# Nanobody loops against the Trp operon repressor: what each change does

The target is the Trp operon repressor, a bacterial protein that shuts down tryptophan synthesis genes when tryptophan is plentiful. The chain used here may be only one domain of it. Every effect below rests on an interface score computed by a structure prediction model, and the structures are computed too; nothing here is measured.

Target sequence: MTTDPYQSLVKHLTNCTDSTDIEKLLSALLTDKEQHDIANRIRIFDLLDRGITQRDISEQLGVGIATVSRGAKAKQSHDVSALLATHRDHS

The binder is a nanobody, numbered sequentially along the chain shown rather than by an antibody scheme.

Starting nanobody: EVQLQASGGGFVQPGGSLRLSCAASGYSLSYYAIGWFRQAPGKEREFVSAITNGGPQKTYYADSVKGRFTISRDNSKNTVYLQMNSLRAEDTATYYCAPVIILSSGRILLYSDYWGQGTQVTVSS

Predicted complex (target, then binder):
Amino acid sequence: MTTDPYQSLVKHLTNCTDSTDIEKLLSALLTDKEQHDIANRIRIFDLLDRGITQRDISEQLGVGIATVSRGAKAKQSHDVSALLATHRDHS
Amino acid sequence: EVQLQASGGGFVQPGGSLRLSCAASGYSLSYYAIGWFRQAPGKEREFVSAITNGGPQKTYYADSVKGRFTISRDNSKNTVYLQMNSLRAEDTATYYCAPVIILSSGRILLYSDYWGQGTQVTVSS
């Protein structure tokens, strides 16, 4: 069965058990800038969840207010609580 | 939590200089604003300096250290520095670095309550 390429990515990620394999995959799929942007999206989610204003987030991270606003909309549209729990649990 | 290591402390005469380093292993500091704090024996921990992780970077200093201390960061070395010049006896303390949230008002909030190990700076003749 010919698979939608995005679903191929989803299926492969589901089968990964080693963070090294995932890092290699992300490096093959994303530029350094795209990886940085994804990491910043997680930071935007975290700061929004802590009640930091969009203006303060923009200034601290050095990203445009439009980028922060898109992050806020995404956070409203998606449940990111598990992602934030992972981000905050680095013990 | 990001694990940060402060280093570079030592003994110095009044008027001398030291450079402190704040480094992390396994994590990128480029995603975090970093603050320096210090605690002398019998005193509460106090803010010293902070630097944003954005571009352009902004720096903040406690009044007691303005003009004498300079905070900087080198993301290629995953390190934040505190250059301390014209040191005085009252600068004697254990110095700590920690991730912070810097508000546009100038308020500095701790990102977490974890401080890590500090580095001792002693200024005496």

## The target and its site

The site is mostly helical. Target residues Gln35, His36, Ala39, Asn40, Arg43, Asp46, Leu47 and Arg50 line one stretch, and Asp56, Glu59, Gln60 and Leu61 another, with His87 also helical. Ile52, Gly62 and His90 sit in loops. So the surface mixes positive charge (Arg43, Arg50), negative charge (Asp46, Asp56, Glu59) and small greasy patches (Leu47, Ile52, Leu61).

The starting nanobody has no trustworthy predicted placement on this surface, so its contacts can't be read residue by residue. It is the first parent.

## The binding loops of the starting nanobody

The first variant is G54L, in CDR2. If the binder is given G54L, it will likely bind the target worse, so the parent stays. Leucine adds a greasy side chain where glycine has none. Neither version has a reliable pose, so no contact explains the drop.

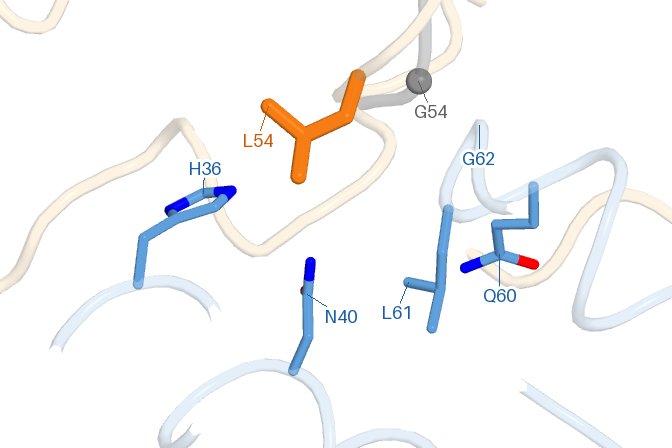
Close-up of G54L near target residues His36, Asn40, Gln60, Leu61 and Gly62, with the old side chain gray, the new one orange and the target blue. Throughout, dashed lines are the polar contacts of just the one model drawn; the text follows the consensus of the predictions, so the two can differ.

Next is Y27Q + Y32T + K58H + S104Y, which touches all three loops. Against the parent, it is predicted weaker, and the parent stays. Two aromatic rings leave CDR1, a lysine in CDR2 becomes histidine, and CDR3 gains a ring. With four changes and no dependable pose, the loss can't be pinned on any one of them.

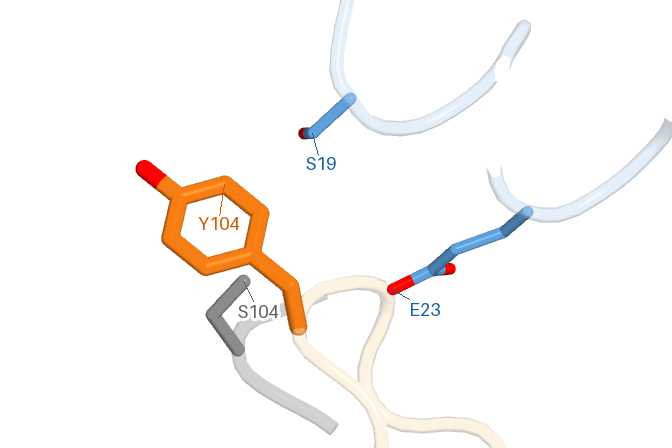
Close-up of S104Y near target residues Ser19 and Glu23, with the old binder laid onto the new pose.

Y31W + G54D + G55F + L103S also spans the three loops. It is expected to weaken binding, and the parent is kept. The set enlarges a CDR1 ring, puts a negative charge and a ring into the glycine pair of CDR2, and swaps a greasy CDR3 residue for a small polar one. Again, no contacts are clear enough to separate the four.

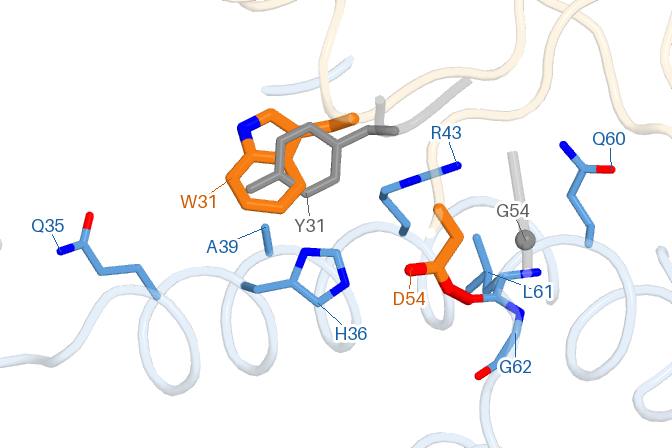
Close-up of Y31W and G54D near target residues Gln35, His36, Ala39, Arg43, Gln60, Leu61 and Gly62.

I101P is a single change in CDR3. With I101P in place, predicted binding falls, and the parent carries on. Proline is smaller than isoleucine and also stiffens the backbone, which may not suit this loop. That is a guess from chemistry, since the contacts are undefined on both sides.

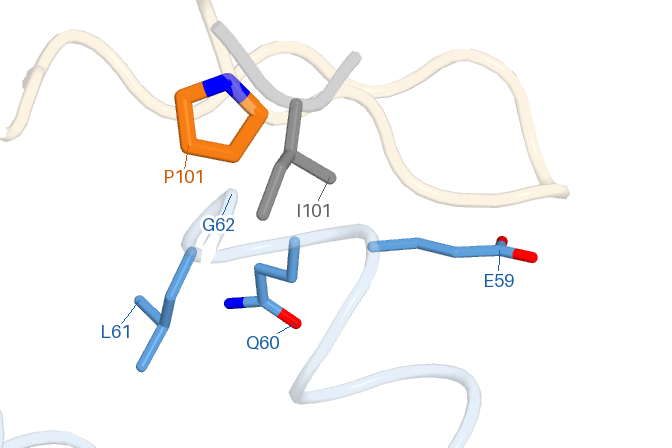
Close-up of I101P near target residues Glu59, Gln60, Leu61 and Gly62, with the old binder laid onto the new pose.

## CDR3 at 103 and CDR2 near Glu59

L103V trims one CDR3 side chain slightly. If we introduce L103V, what the model shows is tighter binding, and this variant becomes the parent. The binder now has a readable pose, in which Val103 makes light contact with the target's Ile52 and Asp56. The shorter side chain may simply fit better there, though the old pose is too uncertain to compare.

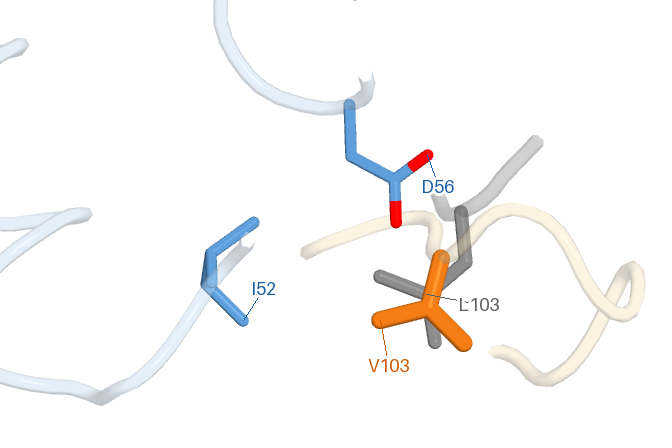
Close-up of L103V near target residues Ile52 and Asp56.

The next variant is Y31F + G54Y + K58F + V100K. If the binder is given these four, it will likely bind the target much worse, so the parent stays. In the parent, Tyr31 lies against the target's His36, Ala39 and Arg43, and its backbone hydrogen-bonds to Arg43. Lys58 forms a salt bridge with Glu59, while Gly54 and Val100 graze the area around Gln60. The variant loses its reliable pose. Phe58 can't replace the lysine's charge, which may contribute, but the four changes aren't separated.

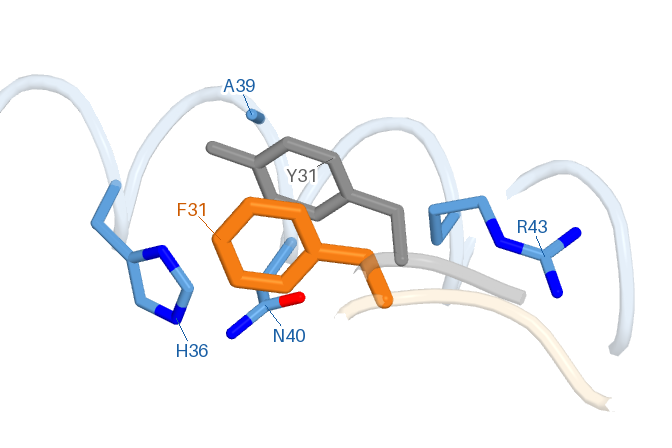
Close-up of Y31F near target residues His36, Ala39, Asn40 and Arg43, with the variant laid onto the earlier design's pose.

G54R returns to the CDR2 glycine. Against the parent, it is predicted equivalent, and the parent stays. Gly54 lightly touches the target's Gln60, Leu61 and Gly62; Arg54 rests on His36 instead. One modest set of contacts seems to be traded for another, which would fit the level result.

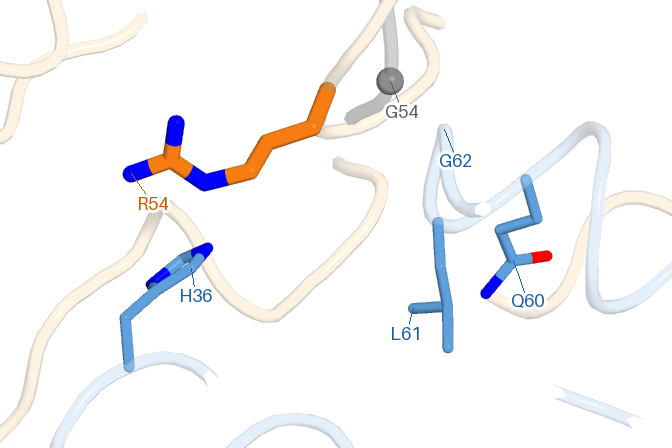
Close-up of G54R near target residues His36, Gln60, Leu61 and Gly62.

## CDR1 and CDR3 around Arg43 and Arg50

Y32K changes a CDR1 residue whose ring lies against the target's Arg43. It is expected to weaken binding by a large margin, and the parent is kept. The variant no longer has a dependable pose. Lysine removes the ring and brings a positive charge towards an arginine, a likely source of trouble.

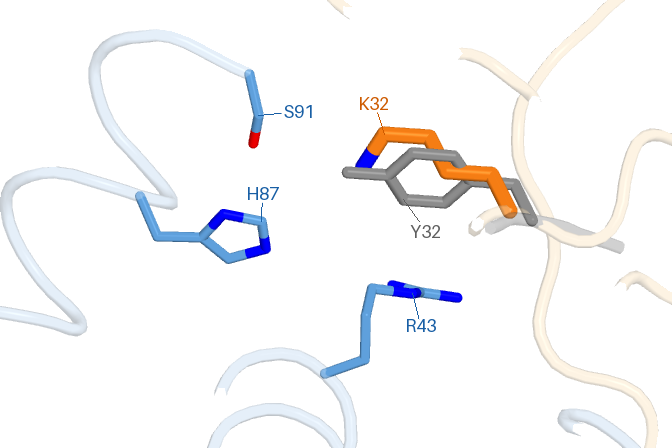
Close-up of Y32K near target residues Arg43, His87 and Ser91.

S28P sits at the start of CDR1. With S28P in place, predicted binding falls, and the parent remains. Ser28 has no lasting contact with the target, yet the variant loses its clear pose. The contacts don't explain this; proline's effect on the loop's own shape is one possibility.

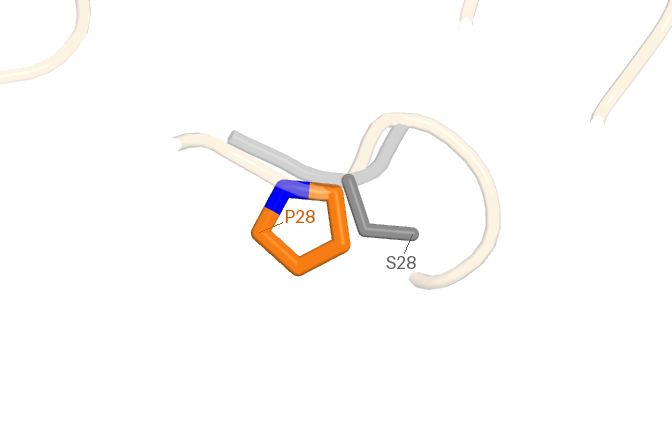
Close-up of S28P, with no target residue close enough to be drawn.

Y31F + Y111E pairs a CDR1 change with one in CDR3. If we introduce both, the model shows tighter binding, and this variant becomes the parent. Phe31 keeps Tyr31's neighbours and its backbone hydrogen bond to Arg43, and also reaches Asn40. Tyr111 had hydrogen-bonded to Arg43 and lain against Arg50; Glu111 forms salt bridges with both, though it sits close to the like-charged Asp46. Opposite charges plausibly help, but the two changes come as a pair, so neither can claim the gain.

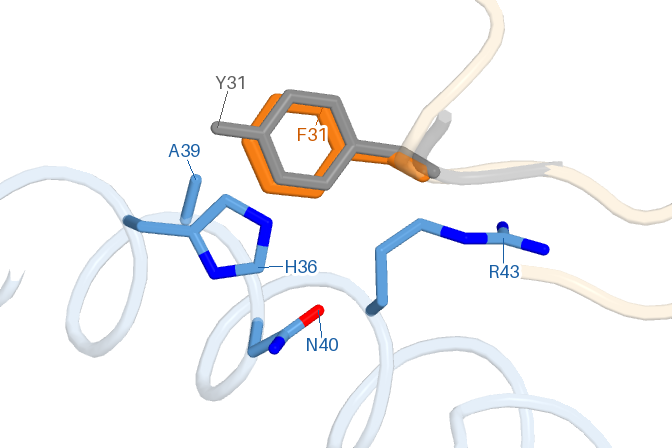
Close-up of Y31F near target residues His36, Ala39, Asn40 and Arg43.

## CDR3 along Gln60 and Leu47

I102L swaps one greasy CDR3 side chain for another of the same size. If the binder is given I102L, it will likely bind the target no differently, so the parent stays. Residue 102 holds the target's Gln60 through a backbone hydrogen bond, and that bond is present either way. The binder's Val2 also picks up contact with His90, without a visible payoff.

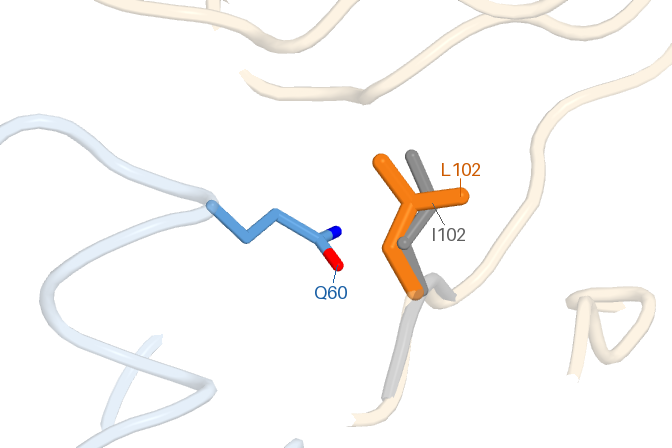
Close-up of I102L near target residue Gln60.

Y32H revisits the ring beside Arg43. Against the parent, it is predicted weaker, and the parent stays. His32 still lies against Arg43, but the ring is smaller than tyrosine's, which may give poorer cover. Elsewhere, Glu111 loses its salt bridge with Arg50.

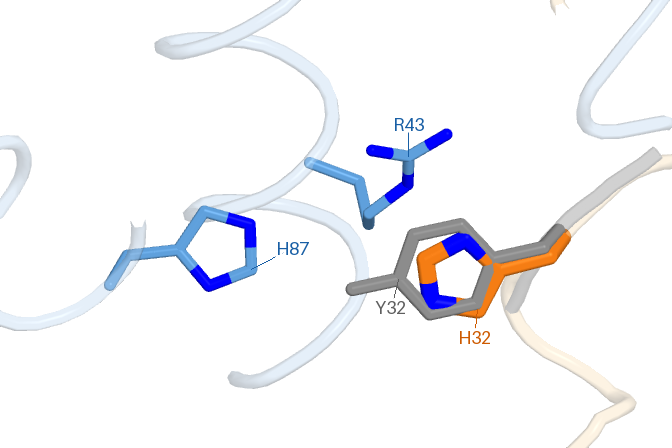
Close-up of Y32H near target residues Arg43 and His87.

I101T replaces a greasy CDR3 residue with a smaller, more polar one. It is expected to weaken binding, and the parent is kept. Ile101 sits against both Leu47 and Ile52 of the target; Thr101 keeps only Ile52. Losing greasy contact probably costs something, and a backbone hydrogen bond between the binder's Asn53 and Gln60 disappears as well.

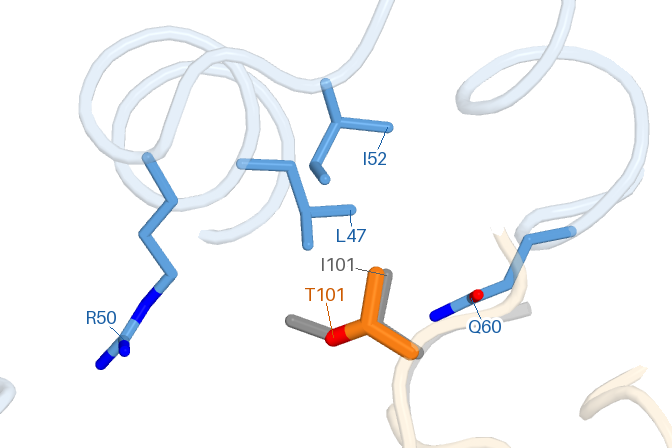
Close-up of I101T near target residues Leu47, Arg50, Ile52 and Gln60.

Y114T lies towards the end of CDR3. With Y114T in place, predicted binding stays level, and the parent remains. Neither Tyr114 nor Thr114 has a lasting contact with the target, which is consistent with the flat result.

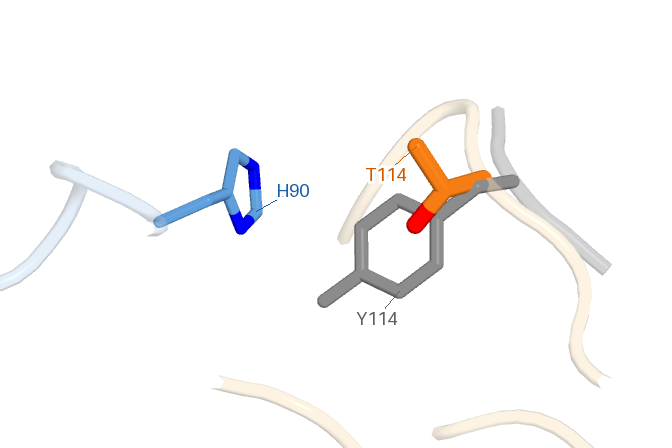
Close-up of Y114T near target residue His90.

## CDR2 and CDR3 around Gln60 and Leu61

N53A shortens a polar CDR2 side chain. If we introduce N53A, the model shows tighter binding, and this variant becomes the parent. The backbone hydrogen bond to Gln60 survives, as does contact with Leu61. However, residue 53 no longer lies against Gln60, and neither does the binder's Ala33. Contacts are lost, not gained, so they don't explain the improvement.

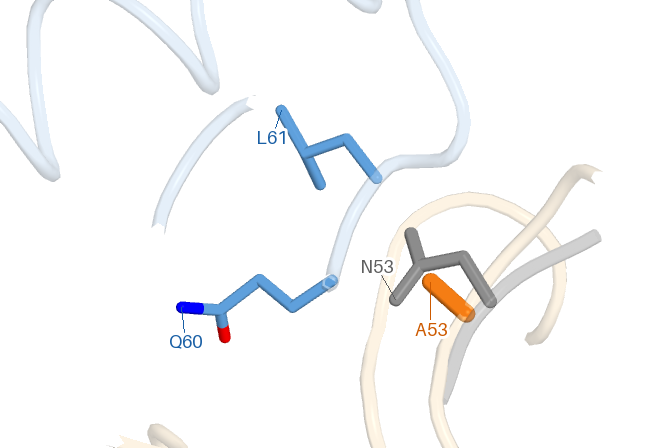
Close-up of N53A near target residues Gln60 and Leu61.

F31Y + P56G + I102L + E111Y restores two tyrosines and changes two other positions. If the binder is given all four, it will likely bind the target better, and this variant becomes the parent. Tyr31 keeps Phe31's contacts and adds a hydrogen bond to His36. Leu102 keeps its backbone bond to Gln60 and now lies against it too. Tyr111 gives up the salt bridges for a hydrogen bond to Arg43 and contact with Arg50, which also removes the negative charge near Asp46. Residue 56 touches nothing before or after. The added polar and packing contacts may help, but the credit can't be divided.

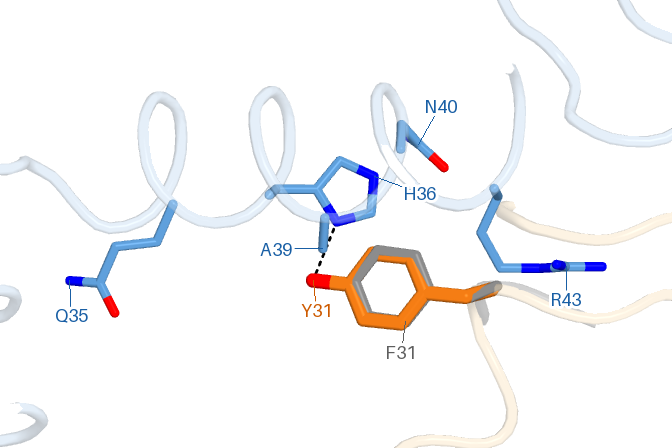
Close-up of F31Y near target residues Gln35, His36, Ala39, Asn40 and Arg43.

Q57K + L102R places two positive residues in CDR2 and CDR3. Against the parent, it is predicted much weaker, so the parent stays. The whole binder settles differently: Lys57 moves from the edge of Gly62 to the edge of Ser91, and Arg102 loses everything Leu102 had at Gln60. A long charged chain may not fit where leucine did, though Q57K could share the blame.

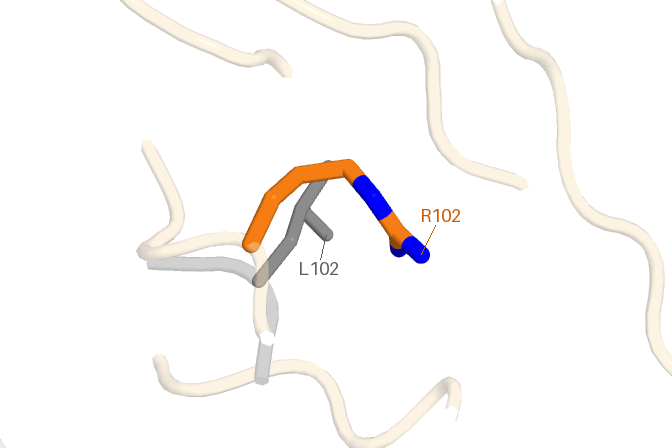
Close-up of L102R with the old binder laid onto the new pose and no target residue close enough to be drawn.

A53T + G56V + L102I + V103L changes two residues in each of CDR2 and CDR3. It is expected to weaken binding severely, and the parent is kept. The reliable pose goes, and with it the readable contacts at Gln60, Leu61, Ile52 and Asp56. Three of the new side chains are bulkier or branched where the parent is compact, which may crowd the loops, but the variant doesn't show which change matters.

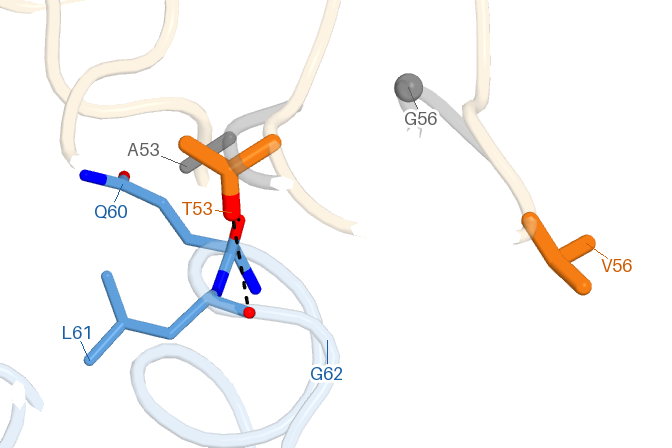
Close-up of A53T and G56V near target residues Gln60, Leu61 and Gly62.

The best design overall is therefore the parent carrying N53A, P56G, I102L and L103V relative to the start, with Tyr31 and Tyr111 back in place. It is predicted to be far better than the starting nanobody, with moderate confidence in its interface.

Best nanobody: EVQLQASGGGFVQPGGSLRLSCAASGYSLSYYAIGWFRQAPGKEREFVSAITAGGGQKTYYADSVKGRFTISRDNSKNTVYLQMNSLRAEDTATYYCAPVILVSSGRILLYSDYWGQGTQVTVSS

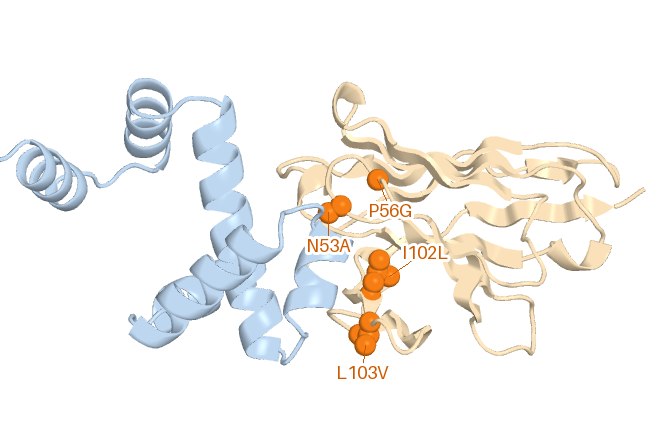
The whole final complex, with the target pale blue, the binder pale orange and the side chains that differ from the start as orange spheres.

## What this target wants from a binder

The predictions favor aromatic side chains in CDR1 facing the helix around Arg43. Position 32 is the clearer case: lysine and histidine each do worse than tyrosine when tested alone. At 31, both tyrosine and phenylalanine appear in improved variants, always alongside other changes.

In CDR3, residue 101 should be greasy to cover Leu47 and Ile52; threonine and proline both lose. Valine at 103 is favored over leucine in a direct comparison. Position 102 accepts isoleucine or leucine equally when tested alone, and arginine there is a risk, though it was only seen with Q57K. Residue 111 needs something that can engage Arg43 and Arg50; tyrosine and glutamate both manage it. Ser104 hydrogen-bonds to Asp56 in the best design, which is a reason to leave it alone.

In CDR2, alanine beats asparagine at 53, where the backbone holds Gln60. Lys58 pairs with Glu59, so keeping a positive charge there makes sense, although its replacements were only tried in groups. Position 54 has shown no gain from any side chain tried.

What to avoid is a positive charge at 32 beside Arg43, polar or stiffening swaps at 101, and proline at 28, even though that residue touches nothing. Bundled CDR2 and CDR3 changes also deserve caution: several cost the binder its predicted pose, and none of those reveals which change was responsible.